Engineer: What surface does the binder cover on RlpA, the probable bacterial endolytic peptidoglycan transglycosylase?

Analyst: It spans a helical patch with aromatic and charged side chains, and neighbouring strands and loops bearing proline, leucine and valine. All structures and binding effects here are computed, not measured.

Engineer: The target sequence is MKTQKRIGALLLMTLLSLQACSTYRSTTTPPAQRISPEEAYRLGKLKNKPYLIDGRLYVPMSFDQVYGYEETGLASWYGKETLDQHNGQPTAYGEIFDPDLPSAAHKYLPLPMIVRVTNLENNTSIIVRVNDRGPFVDGRVIDLSAAAAKALGFYGKGTARVKIESVYR

The starting minibinder is QELTPEERERIEYRKSPEGRAEAIRNPLETLIESRRKEEKNAKPGELEEVRKKAARSLEEAIKIISERYGVPEEELLELYEKYAAE

Backbone model:
Amino acid sequence: MKTQKRIGALLLMTLLSLQACSTYRSTTTPPAQRISPEEAYRLGKLKNKPYLIDGRLYVPMSFDQVYGYEETGLASWYGKETLDQHNGQPTAYGEIFDPDLPSAAHKYLPLPMIVRVTNLENNTSIIVRVNDRGPFVDGRVIDLSAAAAKALGFYGKGTARVKIESVYR
Amino acid sequence: QELTPEERERIEYRKSPEGRAEAIRNPLETLIESRRKEEKNAKPGELEEVRKKAARSLEEAIKIISERYGVPEEELLELYEKYAAE
């Protein structure tokens, strides 16, 4: 009696697991891949359309304007509040936000974009993917993922003065 | 570092007089579309306040576009009204 019940339960759980996996993981689903800025530009998928936040106009850069681009300013990280309010939701580019990946939000860079961020207080650098819009707080130029803030050594402090450099020269 | 011929053509177009005109038109059309949507969705009794907010937003945006592209604010307002009438 007990052995038959365990065999039947195991078979049912295995069957449901296999069917659920096969259904959700259909072979038509492409492998996870994040498009490069160059490929996005080539395919007309680079997002730099003007937009409004609270009635204020923002005009992002074109791809050619990122060549030689650099900026300094205050960085923060949005993983704490964004995780609660944005966990598992798409960024402005439509990528799922993951606080453990090195990513960023910026008001003006085209999306997606790749930049080097240097913490000017300790000279540590990281490469991040800019895939979201914001921050919309005066005096802040970039919000980083928690992983990026940790790698730059300012996660606990909450902010740092940074240099942002395009990888396109 | 080498761009494809197609990428180079897009960059040169953007620097041309025609490409610059398109670059100025895009944010103006964004403002027009946003105002139309806000006015259409205004609740009863809110339309005048929505229009006042849109006017302030336009005034600030014209300064932003003027500063970015070096175009006089009066010219941008004329273009805005022209495009809004289309």
């Amino acid at each position: 009696m007990k052995t038959q019940k365990r065999i039947g339960a195991l078979l049912l759980m295995t069957l449901l697991s296999l069917q659920a996996c096969s259904t959700y993981r259909s072979t038509t689903t492409p492998p996870a891949q994040r498009i490069s800025p160059e490929e996005a530009y080539r395919l007309g998928k680079l997002k730099n359309k003007p937009y409004l936040i609270d009635g204020r106009l923002y005009v992002p850069m074109s791809f050619d304007q990122v060549y030689g681009y650099e900026e300094t300013g205050l960085a923060s990280w949005y993983g704490k509040e964004t995780l609660d309010q944005h966990n598992g939701q798409p960024t402005a580019y439509g990528e799922i936000f993951d606080p453990d990946l090195p990513s960023a939000a910026h008001k003006y860079l085209p999306l997606p974009m790749i930049v080097r961020v240097t913490n000017l207080e300790n000279n540590t650098s990281i490469i991040v993917r800019v895939n979201d819009r914001g921050p919309f707080v005066d005096g802040r130029v970039i919000d980083l993922s928690a992983a990026a803030a940790k790698a730059l050594g300012f996660y606990g402090k909450g902010t740092a003065r940074v240099k942002i450099e395009s990888v396109y020269r | 570092q080498e761009l494809t011929p197609e990428e180079r053509e897009r960059i040169e177009y953007r620097k041309s007089p025609e490409g610059r005109a398109e670059a100025i038109r895009n944010p103006l059309e964004t403002l027009i579309e946003s105002r139309r949507k806000e006015e259409k969705n205004a609740k009863p009794g809110e339309l005048e306040e929505v229009r006042k907010k849109a006017a302030r937003s336009l005034e600030e945006a014209i300064k932003i576009i003027s500063e970015r592209y070096g175009v006089p604010e009066e010219e941008l307002l004329e273009l805005y009204e022209k495009y809004a009438a289309e």

The first trial makes R14E, T30V and R68K in the binder's first, second and third helices, respectively. How does it fare?

Analyst: It scores above the start and becomes the working design. Val30 keeps target Pro50 and adds Leu52, plausibly because a methyl suits that nonpolar patch better than a hydroxyl. Lys68 stays against target Val59 but loses arginine's hydrogen bonds, and Glu14 trades a salt bridge with target Asp64 for like charges. No mutation can be credited alone.

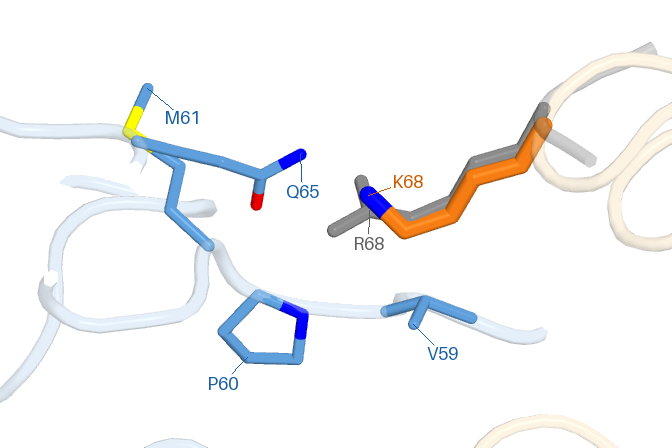
R68K beside target Val59, Pro60 and Gln65, with the old side chain gray, the new one orange and target residues blue. Throughout, dashed lines are the polar contacts of just the one model drawn; only those that persist from model to model count as bonds in the text.

Engineer: What about Q1F at the N-terminus, with R10E and E14H in the first helix?

Analyst: They are predicted to be tolerated, leaving the working design unchanged. In a shifted pose, Phe1 gives up a hydrogen bond to target Glu38 but reaches Phe63, while Glu10 nearly leaves target Tyr41. His14 removes the like-charge pairing, so gains and losses may cancel.

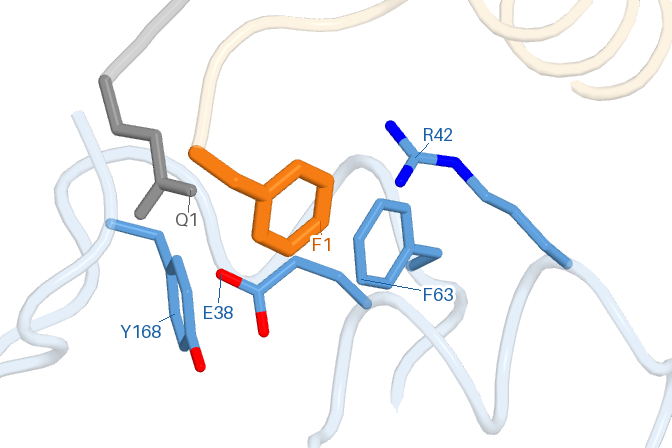
Q1F near target Glu38, Phe63 and Tyr168, with the old binder laid onto the new pose.

Engineer: And Q1H, E7F and P27R?

Analyst: Predicted affinity is far lower, and no reliable pose emerges. The binder's Pro27, in the second helix, had rested on target Pro50 and Leu57, where a long, charged arginine may fit poorly. The other mutations could also contribute.

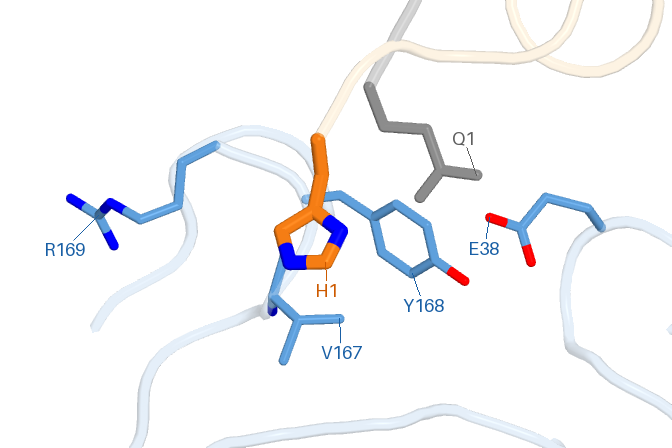
Q1H near target Glu38 and Tyr168.

Engineer: How do I11L, E14R, K53T and K68Q do?

Analyst: They score far below the working design, although Arg14 restores the salt bridge to target Asp64. Leu11 and Gln68 keep their packing partners, position 53 stays uninvolved, and binder Glu60 stops packing against target Arg56. These contacts hardly explain so large a drop.

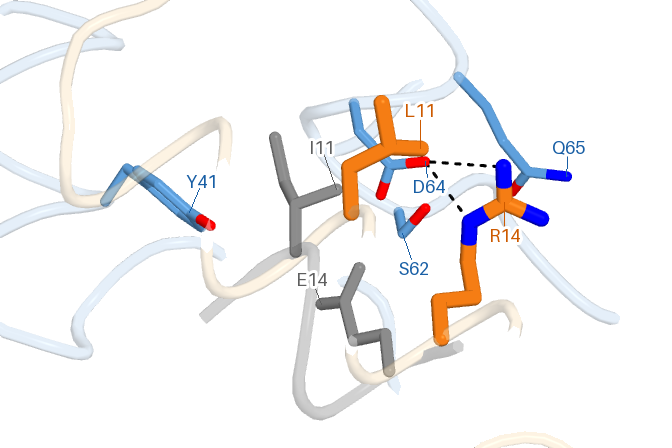
E14R and I11L near target Tyr41, Ser62 and Asp64.

Engineer: What follows from E7Q, P27S and K68M?

Analyst: The set is predicted to be damaging. Gln7 and Met68 keep their partners but lose their charges. Ser27 holds target Pro50 and lets go of Leu57, placing a hydroxyl by a nonpolar surface.

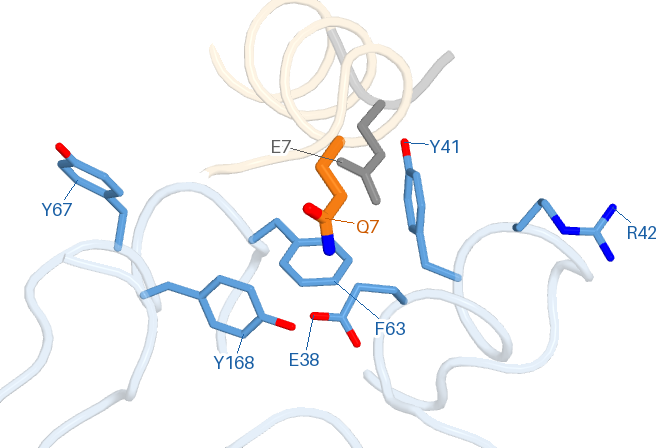
E7Q near target Glu38, Tyr41 and Arg42.

Engineer: Suppose we take Q1M, R10E and E60Y.

Analyst: Predicted affinity is lower, and the pose moves. Met1 loses target Glu38, Glu10 loses the hydrogen bond to target Tyr41's backbone, and Tyr60, in the third helix, forfeits a salt bridge with target Arg56. The polar losses may add up.

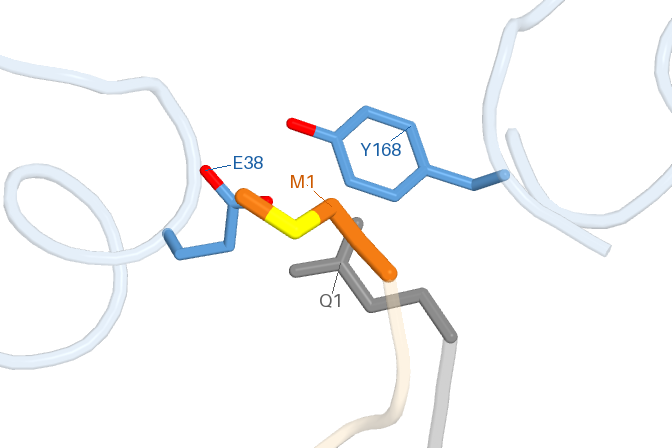
Q1M beside target Glu38 and Tyr168.

Engineer: What if the first helix takes E7M, R10S and I11V?

Analyst: The score is level, so the working design stays. The binder repositions, and all three new side chains reach target Phe63. That packing may offset losing Arg10's hydrogen bond and Glu60's salt bridge.

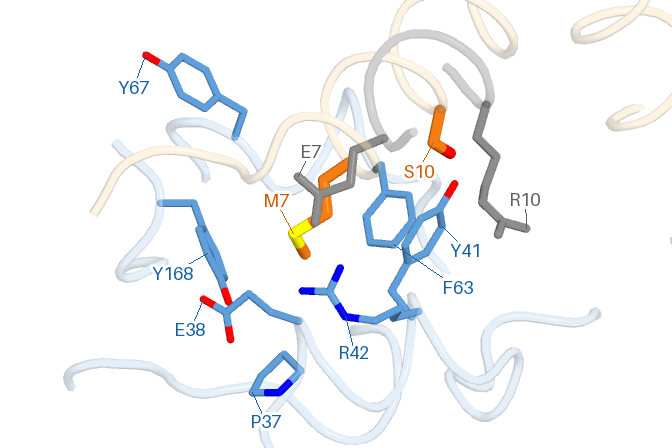
E7M and R10S near target Glu38, Tyr41, Phe63 and Tyr168.

Engineer: How about V30L, S57M and A61I?

Analyst: They are predicted to be severely damaging, leaving the pose uncertain. The smaller originals sat against target Pro50 and Leu52, Gly55, and Leu57, respectively. Enlarging them may crowd the interface, and methionine lacks the hydroxyl serine offered Gly55's backbone.

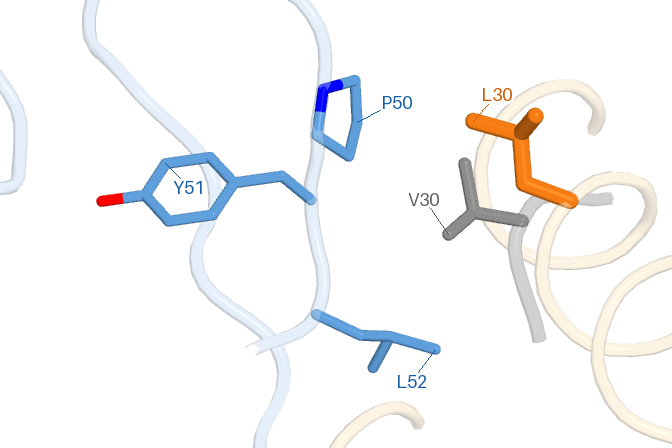
V30L near target Pro50, Tyr51 and Leu52, with the variant laid onto the earlier pose.

Engineer: And T4S in the opening loop, with P27A and E60S?

Analyst: Predicted affinity is essentially unchanged, and nothing is carried forward. The binder's Thr4 only grazed target Arg42. Ala27 keeps target Pro50 without Leu57, and Ser60 releases target Arg56, suggesting that neither lost contact is essential.

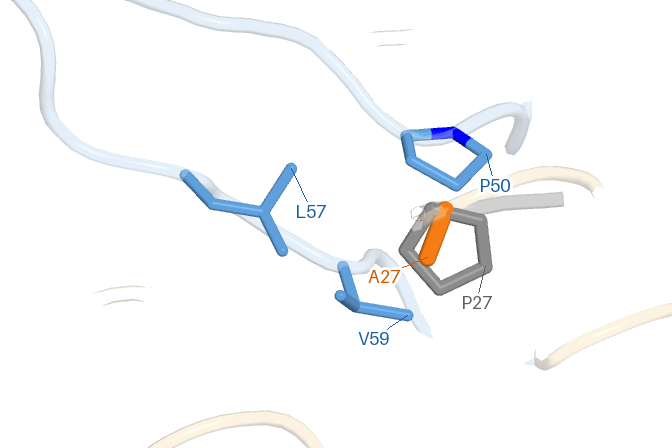
P27A near target Pro50, Leu57 and Val59.

Engineer: What do E7Y, R10Y and E60R give?

Analyst: A score far below the working design. The pose changes, both tyrosines reach target Phe63, and Tyr10 hydrogen-bonds to target Asn48 instead of Tyr41. Arg60 abandons target Arg56, which could repel it. New aromatic contacts do not ensure a better prediction.

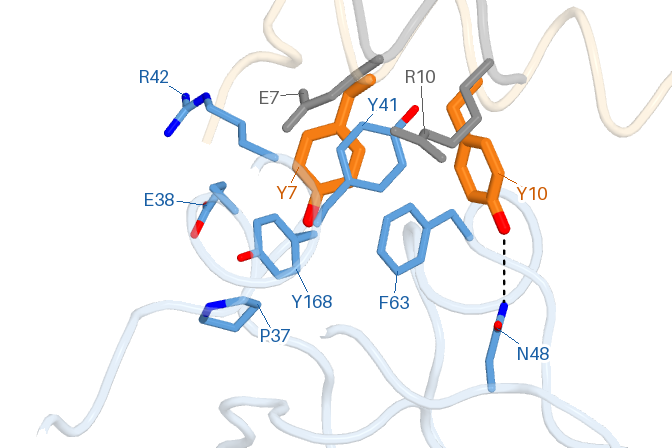
E7Y and R10Y near target Tyr41, Asn48 and Phe63.

Engineer: Consider Q1N, L31P, S34G and K53H.

Analyst: Predicted affinity is much lower. Asn1 loses target Glu38 and Tyr168. The binder's Leu31 and Ser34 only brushed target Leu52, but proline and glycine may destabilize their helix. Position 53 remains out of contact.

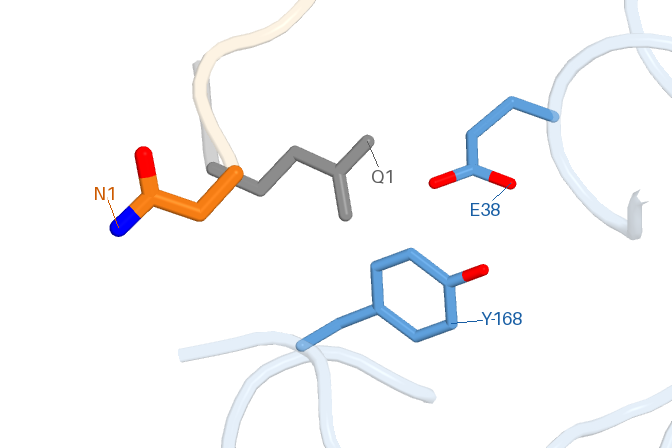
Q1N near target Glu38 and Tyr168.

Engineer: What happens with I11M, P27A, S57T and A61G?

Analyst: They are predicted to be advantageous, and all enter the working design. Where isoleucine touched only target Asp64, flexible Met11 also packs against Tyr41 and Phe63, with a backbone hydrogen bond to Tyr41. Binder Glu7 gains a salt bridge to target Arg42, and Glu14 a hydrogen bond to Tyr41. Thr57 preserves the bond to target Gly55, while Ala27 and Gly61 withdraw from target Leu57. Closer seating of the first helix may explain the gain, though no mutation is isolated.

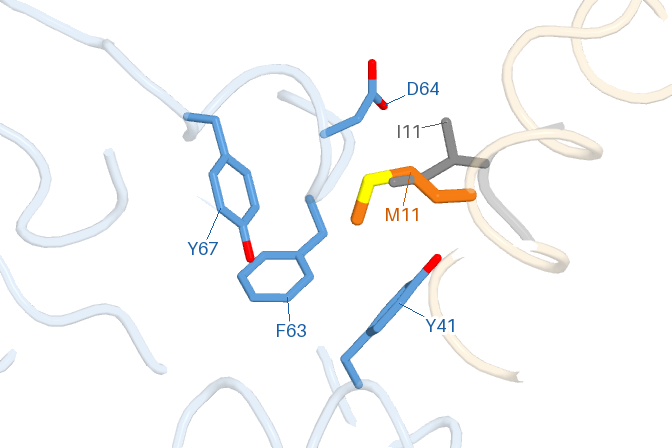
I11M near target Tyr41, Phe63 and Asp64.

Engineer: From there, what about M11Y, A27V, S34K and T57I?

Analyst: That scores below the working design. Tyr11 retains only target Asp64, and Ile57 loses the hydrogen bond to target Gly55. Extra packing by Val27 on target Leu57 and Val59, and by Lys34 on Leu52, apparently cannot compensate.

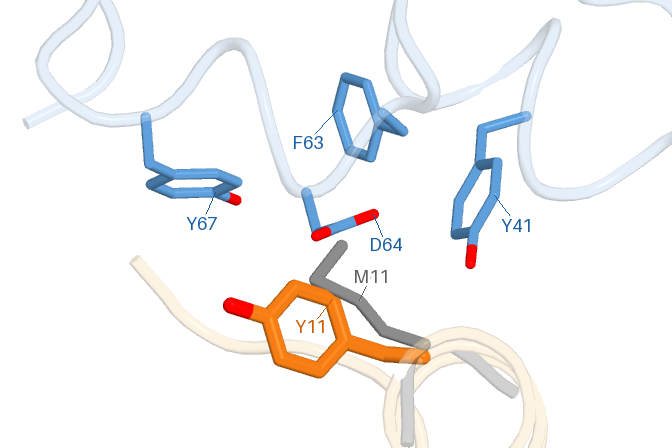
M11Y near target Tyr41, Phe63 and Asp64.

Engineer: And Q1L, R10W, V30M and G61I?

Analyst: Predicted affinity is far lower, with no dependable placement. The binder's Arg10 had hydrogen-bonded to the backbones of target Tyr41 and Arg42, and Val30 had nestled among target Pro50, Tyr51, Leu52 and Leu57. Tryptophan may disrupt those bonds, and larger residues at 30 and 61 may lack room.

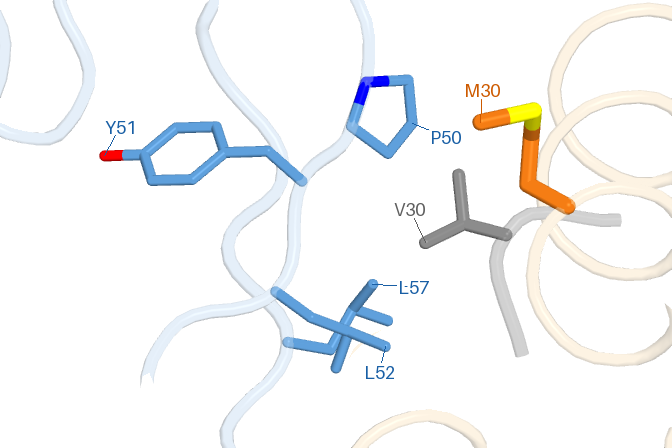
V30M near target Pro50, Tyr51, Leu52 and Leu57, with the variant laid onto the earlier pose.

Engineer: How do L3K, E14D, L31Y and G61K compare?

Analyst: They score far below, and the complex is too uncertain to read. Lys3 puts a charge where leucine met target Tyr67, and the shorter Asp14 may miss target Tyr41. Tyr31 and Lys61 could both crowd target Leu57.

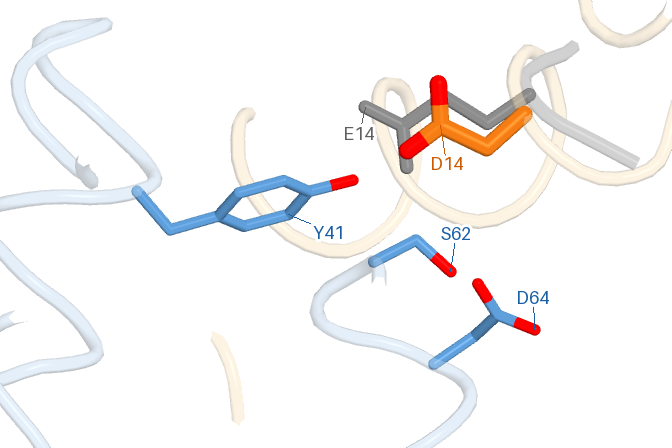
E14D near target Tyr41, Ser62 and Asp64, with the variant laid onto the earlier pose.

Engineer: What of E7V, E14D, A27R and I65V?

Analyst: The combination is predicted to be strongly damaging, again without a trustworthy pose. Val7 cannot form a salt bridge with target Arg42, and Val65 offers target Leu57 less side chain. Asp14 and Arg27 each recur from earlier large drops, but never alone.

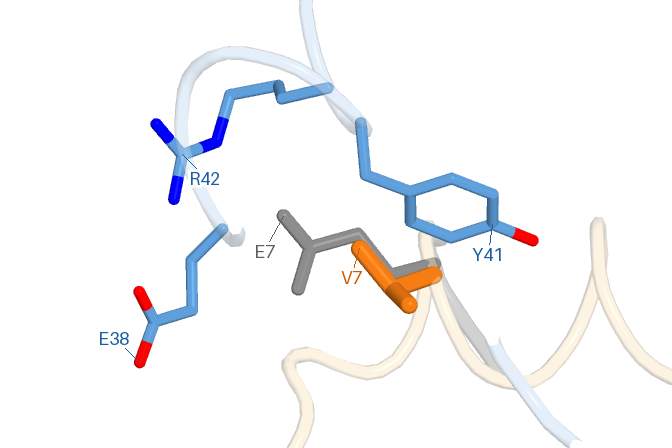
E7V near target Glu38, Tyr41 and Arg42, with the variant laid onto the earlier pose.

Engineer: And L3F, R10I, V30L and K68D?

Analyst: Predicted affinity is much lower. Phe3 keeps target Tyr67, but Ile10 loses both backbone hydrogen bonds, Leu30 loses target Leu57, and the short, acidic Asp68 scarcely reaches target Val59. These losses plausibly outweigh a new salt bridge from binder Lys15 to target Asp64.

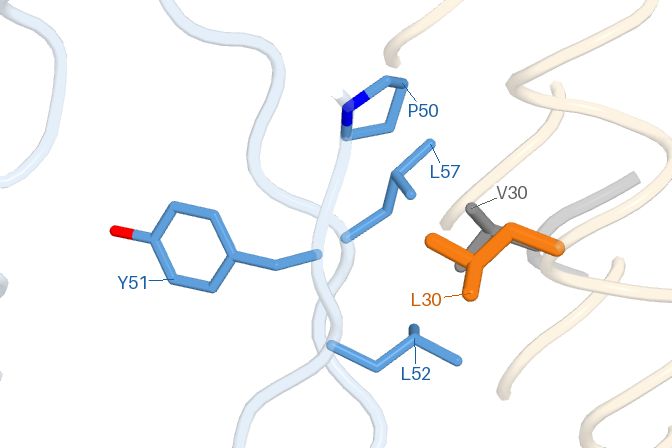
V30L near target Pro50, Tyr51, Leu52 and Leu57.

Engineer: Which design is best overall?

Analyst: The one carrying I11M, R14E, P27A, T30V, S57T, A61G and R68K. It scores far above the start, with a confidently modelled interface.

Its sequence is QELTPEERERMEYEKSPEGRAEAIRNALEVLIESRRKEEKNAKPGELEEVRKKAARTLEEGIKIISEKYGVPEEELLELYEKYAAE

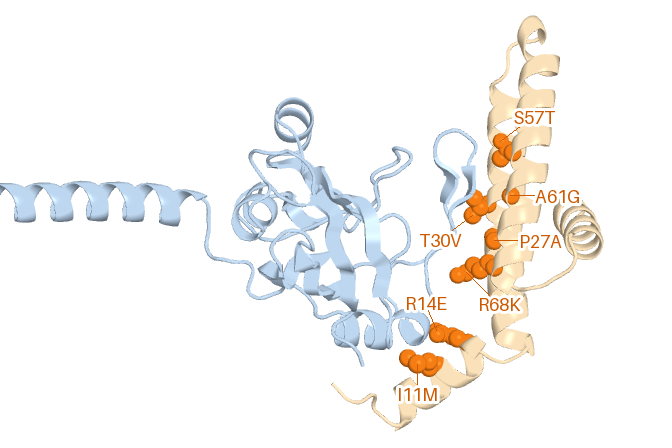
The final complex, with the target pale blue, the binder pale orange and side chains differing from the start as orange spheres.

Engineer: So what does this target want?

Analyst: Around target Tyr41, Arg42, Phe63 and Asp64, the predictions favor flexible, nonpolar Met11, flanked by Glu7, Arg10 and Glu14 for polar contacts, although 7, 10 and 14 accepted some alternatives earlier. Against target Pro50, Leu52 and Leu57, they favor compact Ala27 and Val30, a tiny residue at 61, and nonpolar Leu31, Ile64 and Ile65. Binder position 57 suits a small hydroxyl for target Gly55's backbone, and 68 a long, positive side chain beside target Val59.

They disfavor bulk at binder positions 30 and 61, arginine at 27, aspartate at 14, and helix breakers at 31 and 34. Because every trial combines mutations, these preferences remain inferences.